Fitting a helical minibinder to a bacterial DUF4847 domain

The chemical problem at this site is that nonpolar patches and charged groups lie side by side. The target, a bacterial DUF4847 domain-containing protein, presents an aspartate-bearing loop, a short helical stretch, and strands that mix isoleucine and tyrosine with lysine and arginine. A binder has to cover the greasy parts without stranding the polar groups next to them.

Target sequence: MKLKSILYLLITLPLLWSCNNEDNIEDIFSSGTWYLINFYGGGLDDAGTPEFTPKDDNATLEVIQKFTIVFNNDNTFKASAQNITFEGIWEANGKDRSVSINIEDRRNSTNLSNKFMDALVNARFYKGDSNYLRLAPEDKKSFIQLRHN

Starting design, a 94-residue minibinder: DEEKKLTDEEKKELLKKLEIAFNELYKEKFLSARYAQDTIHSMKWALEDGMSKKQIKKYLDQLEKYLSFLESGNKDISFLKEFIEFWRKFFGLD

Folding the sequences together gives this model.
Amino acid sequence: MKLKSILYLLITLPLLWSCNNEDNIEDIFSSGTWYLINFYGGGLDDAGTPEFTPKDDNATLEVIQKFTIVFNNDNTFKASAQNITFEGIWEANGKDRSVSINIEDRRNSTNLSNKFMDALVNARFYKGDSNYLRLAPEDKKSFIQLRHN
Amino acid sequence: DEEKKLTDEEKKELLKKLEIAFNELYKEKFLSARYAQDTIHSMKWALEDGMSKKQIKKYLDQLEKYLSFLESGNKDISFLKEFIEFWRKFFGLD
Repeated sequence: MKLKSILYLLITLPLLWSCNNEDNIEDIFSSGTWYLINFYGGGLDDAGTPEFTPKDDNATLEVIQKFTIVFNNDNTFKASAQNITFEGIWEANGKDRSVSINIEDRRNSTNLSNKFMDALVNARFYKGDSNYLRLAPEDKKSFIQLRHN
Repeated sequence: DEEKKLTDEEKKELLKKLEIAFNELYKEKFLSARYAQDTIHSMKWALEDGMSKKQIKKYLDQLEKYLSFLESGNKDISFLKEFIEFWRKFFGLD
């Protein structure tokens, strides 16, 4: 068997697995530290329009790309944004890609940190894998996207 | 909005092209390259979930915008130009 044939077989196996119709929540959410990329306009399944652009908003991007969240397997999370940390509980369902995030003892902070906290609390649906995660509110007209570094 | 049916060989070829482009962009430090990289990952999702031509066109249009920003940075990004051209022709979007 040629090496290319082995690689082709390995690539096709994930496609067959994805027909299972259920995400593995731990492999997605609890896969490590999530760093915020941007806030996006558009639907969860679309390319999206980033709110801040590298050309015009470099200083803002430098700030928000350091925002983090870690989802633990015990349904807790910890997050960091600028000069605050916050934590709470989360749940997700891999069958319908629903999510719920609740911040405990939320404190008012900077505009960007508040925007991040709002996006988390308003999240109702996700789309992701072990490398990228999108969180969207009920109306699915916007989303945030996160990645690992 | 039409879904294109792909053979297993076509899907494998497209996944390989996505991986190559993703890794080439990973070498770049500019934010525009990171955004192009993120867009390519979303194209992987579109391929896995079943694609519409309209959805693919949106991704390619976004990549072309990031390409113009990268070109102003005086970088050799011919691989990304070739990537976009190939996908447009393959999906009948040129």

The binder's second helix lies across the strands, with Trp45 against target Lys127, Gly128, Asp129, Tyr132 and Arg134, while its third helix follows the target loop around Asp46. All structures and binding effects here are computed, judged from how a model rates each interface, and none is measured. Each mutant is built on and compared with the baseline, the best design so far. Swaps always refer to the binder, and target residues are marked as such.

The first mutant combines Ser32→Met and Lys58→Glu, and the predicted effect is positive. Ser32 only grazes target Pro54, whereas methionine reaches far enough to rest against the ring. Position 58 trades a salt bridge with target Asp46 for a nearby like charge, which looks unhelpful on paper. Better nonpolar contact may outweigh that cost, but the swaps are not tested separately. Both enter the baseline.

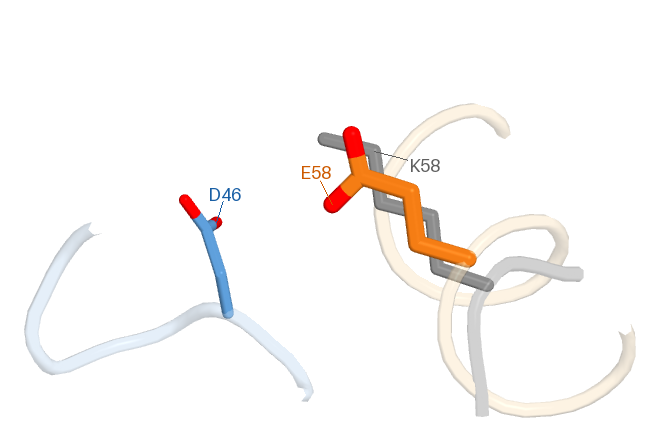
Lys58→Glu beside target Asp46, with the old side chain in gray, the new one in orange and target residues in blue. Throughout, dashed lines are the polar contacts of just the one model drawn; the description keeps to bonds found in a majority of the models.

Glu58→Lys together with Phe69→His comes out far behind in the prediction. The restored lysine merely brushes target Asp46 and Ala47, without recovering its salt bridge. His69 loses the contact that phenylalanine makes with target Lys55, and binder Tyr35 loses its hydrogen bond to the backbone of target Ile37. Either swap could be responsible, and neither is kept.

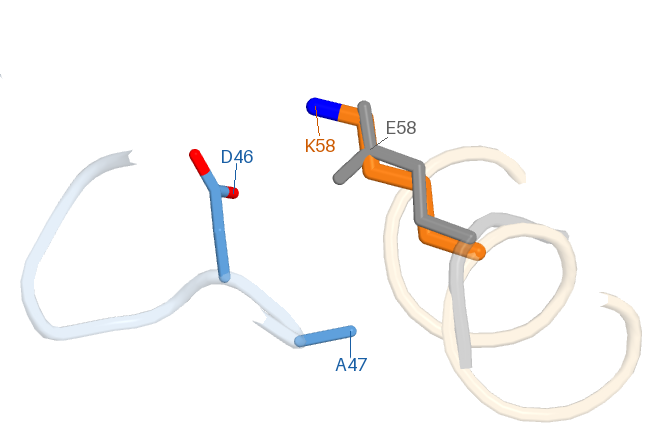
Glu58→Lys with target Asp46 and Ala47.

Tyr35→Leu, on its own, is predicted to diminish binding sharply. In the second helix, the tyrosine touches target Ile37, Asn38 and Pro54, and hydrogen-bonds to Asn38 and the Ile37 backbone. Leucine retains only the Pro54 contact. It is shorter and has no hydroxyl, so this position probably needs the ring's reach, its polar tip, or both. Tyrosine stays.

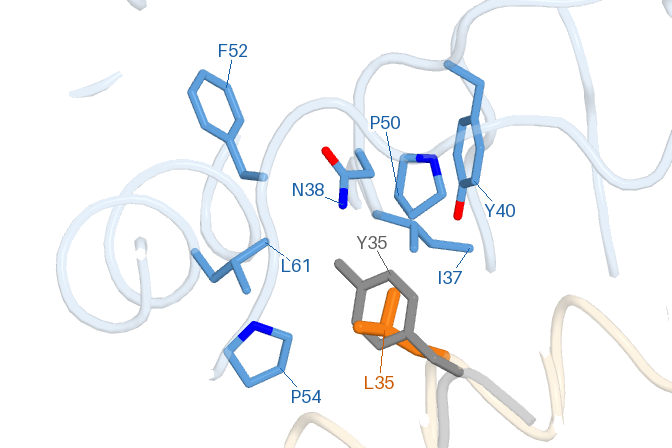
Tyr35→Leu amid target residues including Ile37, Asn38, Pro54 and Leu61.

With Asp38→Ala, Ser42→Asn, Asp49→Glu and Tyr59→Phe, the next mutant comes out ahead in the prediction. Ala38 still touches target Tyr132, though it gives up aspartate's hydrogen bond to that residue and a salt bridge with target Arg147. Position 42 shifts its hydrogen bond from target Arg134 to Gln145. The longer Glu49 keeps the salt bridge with target Lys127 and adds one with Arg97, while remaining near the like charge of target Asp45. Phe59 stays against target Asp46 and Ala47 but lacks tyrosine's hydrogen bonds to the loop backbone. No single swap can take the credit, and all four carry forward.

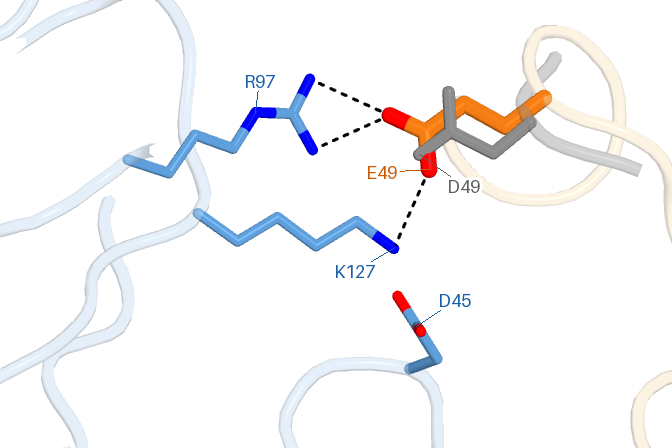
Asp49→Glu with target Asp45, Arg97 and Lys127.

For Leu31→Val, Arg34→Tyr, Tyr35→Lys and Glu49→Gln, the predicted effect is strongly negative. The model cannot place this mutant reliably, so only the old contacts are informative. Leu31 and Tyr35 touch target Leu61, Arg34 lies along target Arg147 despite their shared charge, and Glu49 makes salt bridges that neutral glutamine cannot. Losing Tyr35 is a plausible cause given the leucine result, but it is not isolated here. The baseline stands.

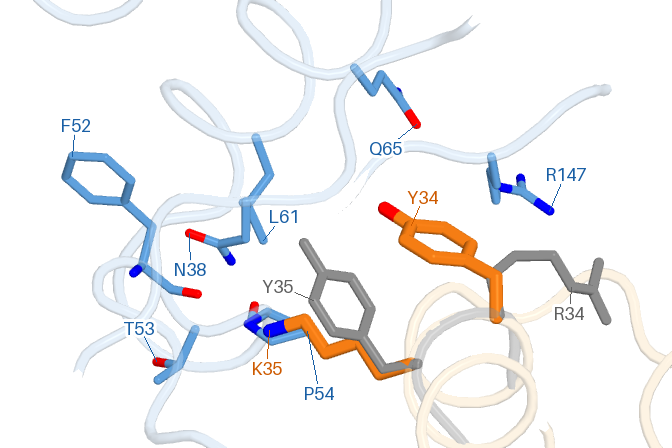
Tyr35→Lys and Arg34→Tyr, overlaid on the earlier design's pose, with target residues including Asn38, Leu61 and Arg147.

Gln55→Met, in the third helix, is predicted to boost binding. Glutamine hydrogen-bonds to the backbone of target Asp45, while methionine settles against target Asp46 and Ala47. A flexible nonpolar chain may suit this loop because it can cover the alanine without burying a polar amide. Elsewhere, binder Leu31 picks up target Glu62 and Gln65, binder Glu58 gains target Ala47, and binder Tyr35 lets go of target Asn38, so the benefit may not be purely local. Met55 joins the baseline.

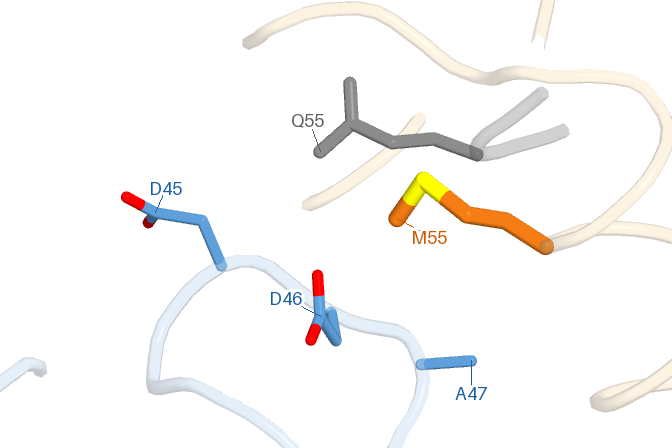
Gln55→Met with target Asp45, Asp46 and Ala47.

Lys4→Val comes out ahead in the prediction. This position is in a loop near the binder's N-terminus, and neither residue makes a steady contact with the target. The only contact change is that binder Tyr35 loses its hydrogen bond to the backbone of target Ile37, which does not explain a gain. Val4 is carried forward.

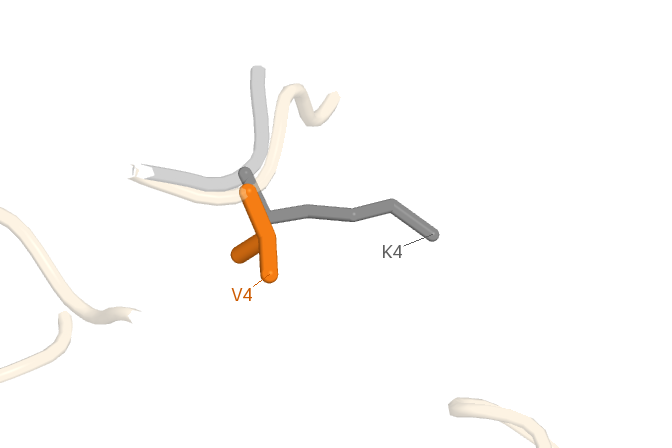
Lys4→Val, with no target residue near enough to draw.

Combining Gln37→Met, Ala38→Leu, Gln62→Leu and Phe69→Ile is predicted to diminish binding greatly. No trustworthy bound arrangement emerges, so the new contacts are unknown. In the baseline, Gln37 skims target Tyr132, and Ala38 fits against target Ile37 and Tyr132, where leucine might be too bulky. Gln62 hydrogen-bonds to the backbone of target Gly48, which a leucine side chain cannot do, and Phe69 rests on target Pro54 and Asn58. The blame cannot be divided, and all four swaps are dropped.

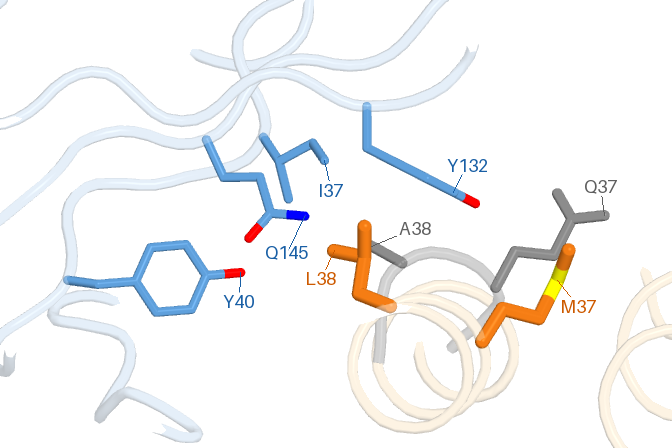
Ala38→Leu and Gln37→Met with target Ile37, Tyr40, Tyr132 and Gln145.

The predicted effect of Glu58→Ile is negative. Both side chains touch target Ala47, so the extra hydrophobicity buys no new partner. Farther away, binder Tyr35 loses a hydrogen bond it now makes to the backbone of target Leu61, and binder Phe69 slips off target Asn58. Isoleucine's branching close to the backbone might nudge the helix, though the local contacts give no clear reason. Glu58 remains.

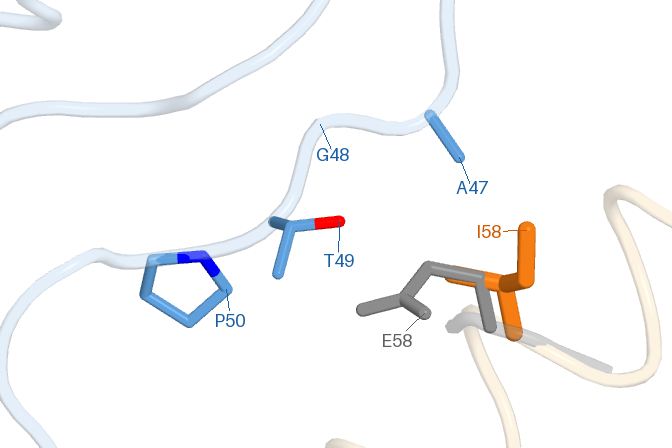
Glu58→Ile beside the target loop from Ala47 to Pro50.

A mutant carrying Met55→Leu, Glu58→Asp, Tyr66→Leu and Phe69→Tyr falls behind in the prediction. Leu55 preserves methionine's contacts, but the shorter Asp58 hardly reaches target Ala47, and Leu66 has only a glancing contact with target Pro54 where tyrosine lay against it. Tyr69 keeps Pro54 and exchanges target Asn58 for Lys55. Binder Leu31, Tyr35 and Ala38 also lose interactions. These individually conservative swaps seem to add up to a looser fit, and they are set aside.

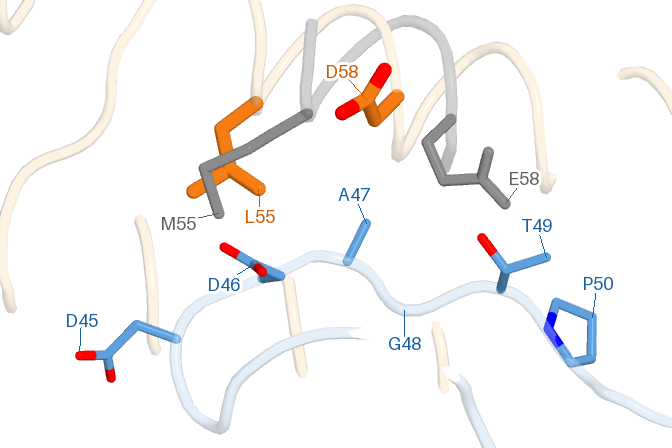
Met55→Leu and Glu58→Asp along the target loop from Asp45 to Pro50.

His41→Glu has a strongly negative predicted effect. In the second helix, histidine hydrogen-bonds to target Asp129 and leans on target Tyr132. Glutamate keeps the tyrosine contact, but it cannot normally donate that hydrogen bond and brings a negative charge toward the aspartate. Binder Trp45 loses its own hold on target Asp129 too, suggesting that the mismatch disturbs the neighboring helical turn. His41 is retained.

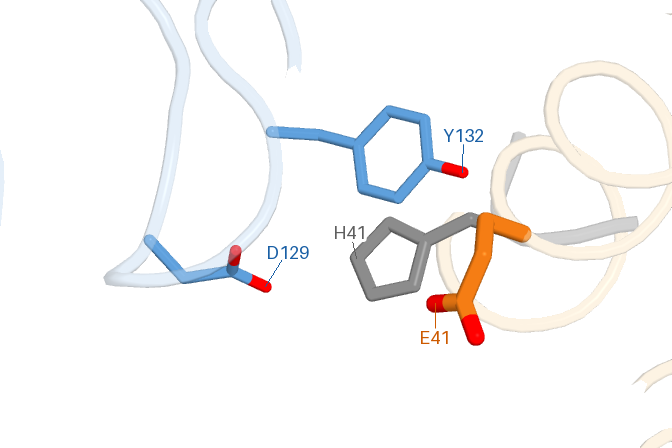
His41→Glu with target Asp129 and Tyr132.

Pairing Leu31→Ala with Lys65→Glu is predicted to diminish binding. Leucine lies against Glu62 and Gln65 on the target's helix, while alanine only just reaches Gln65. At binder position 65, glutamate makes fuller contact with target Thr53 and Pro54 than lysine does. Shortening Leu31 is the likelier cost, though the pair cannot prove it. The baseline is unchanged.

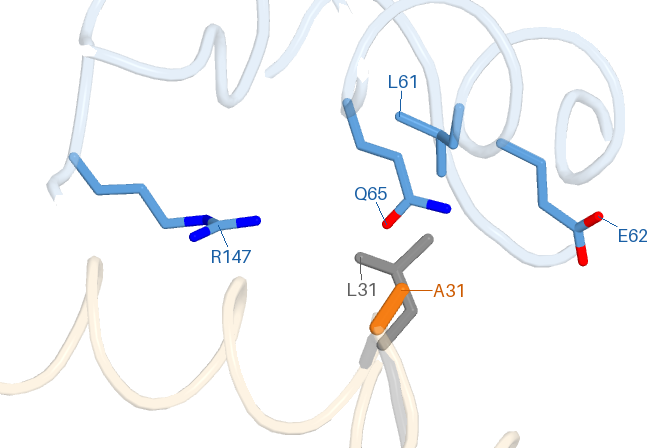
Leu31→Ala with target Leu61, Glu62, Gln65 and Arg147.

Glu64→Asp comes out about level in the prediction. Neither residue holds a lasting contact with the target from this third-helix position, and the charge is preserved, so a neutral result makes sense. The baseline keeps Glu64.

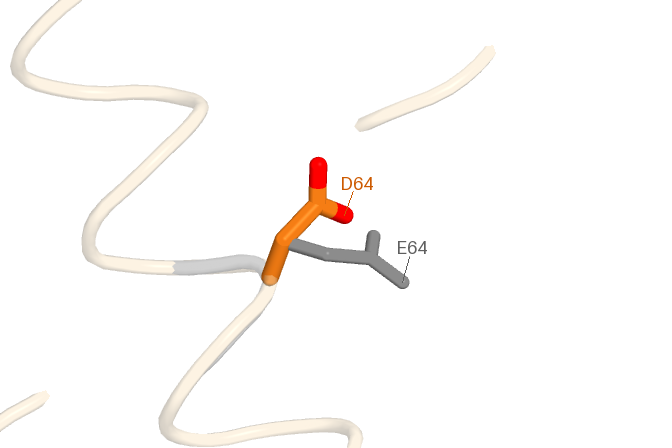
Glu64→Asp, with the old binder overlaid on the new pose and no target residue near enough to draw.

Tyr35→Leu with Phe69→His lands far behind in the prediction. Leu35 again touches only target Pro54, giving up tyrosine's contacts with target Ile37 and Leu61 and its hydrogen bond to the Leu61 backbone. His69 keeps target Pro54 but loses Asn58. A new hydrogen bond from binder Gln37 to target Arg147 does not make up for this. Leu35 already does badly alone, so the histidine's share is uncertain. Neither swap is adopted.

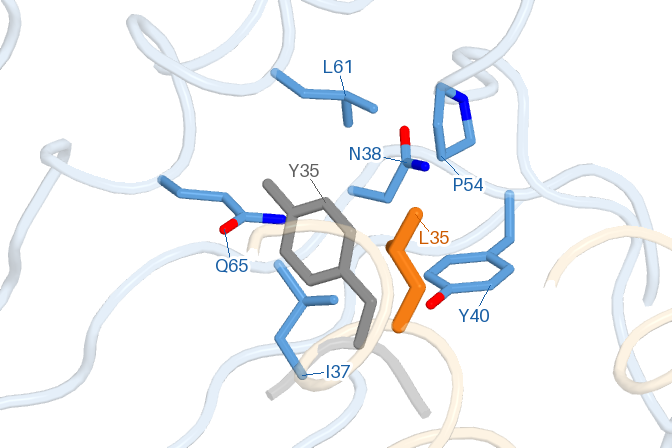
Tyr35→Leu among target residues including Ile37, Pro54 and Leu61.

Asn42→Gln is predicted to diminish binding substantially. Asparagine by now hydrogen-bonds to both target Arg134 and Gln145. Glutamine offers the same amide one carbon farther out, keeping the Arg134 bond and lying against that side chain, but missing Gln145. Binder Tyr35, Ala38 and Met55 lose interactions as well, as if the extra length displaces the binder. Asn42 stays.

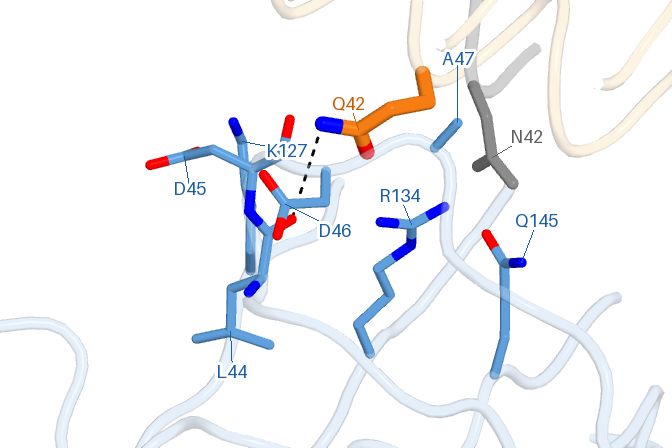
Asn42→Gln with target residues including Lys127, Arg134 and Gln145.

The best design overall is therefore the baseline established by Lys4→Val, which also carries Ser32→Met, Asp38→Ala, Ser42→Asn, Asp49→Glu, Gln55→Met, Lys58→Glu and Tyr59→Phe. It comes out far ahead of the start in the prediction, with a confidently modelled interface.

Final sequence: DEEVKLTDEEKKELLKKLEIAFNELYKEKFLMARYAQATIHNMKWALEEGMSKKMIKEFLDQLEKYLSFLESGNKDISFLKEFIEFWRKFFGLD

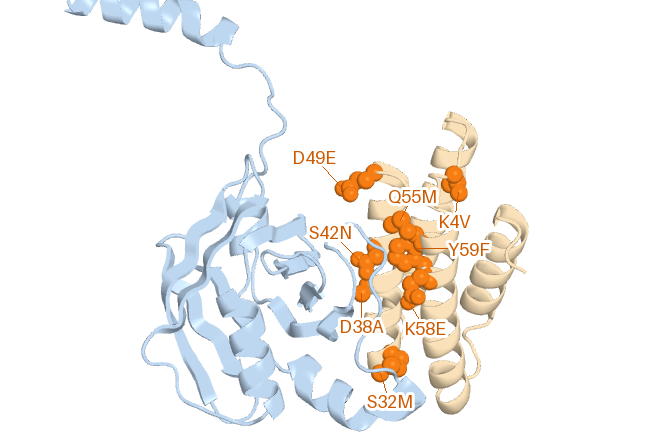
The whole final complex, with the target in pale blue, the binder in pale orange and side chains that differ from the start as orange spheres.

For this target, the predictions favor a closely fitted second helix. The clearest preferences are tyrosine at 35 to span target Ile37 and Leu61, histidine at 41 to hydrogen-bond with target Asp129, and a short amide at 42 to link target Arg134 and Gln145. Trp45 covers the strand surface throughout, though it is never varied. Along the target loop, the predictions prefer methionine to glutamine at 55, and glutamate to isoleucine at 58.

Evidence from combined swaps is weaker, but it favors a small residue at 38, an acid at 49 facing target Lys127, and glutamine at 62 for the backbone of target Gly48. It also favors sizeable nonpolar or aromatic side chains at 31 against the target helix, at 59 against target Ala47, and at 32, 66 and 69 around target Pro54. The things to avoid, by these predictions, are replacing Tyr35 with leucine, pointing an acid at target Asp129, lengthening Asn42, and assuming that a more hydrophobic side chain always helps.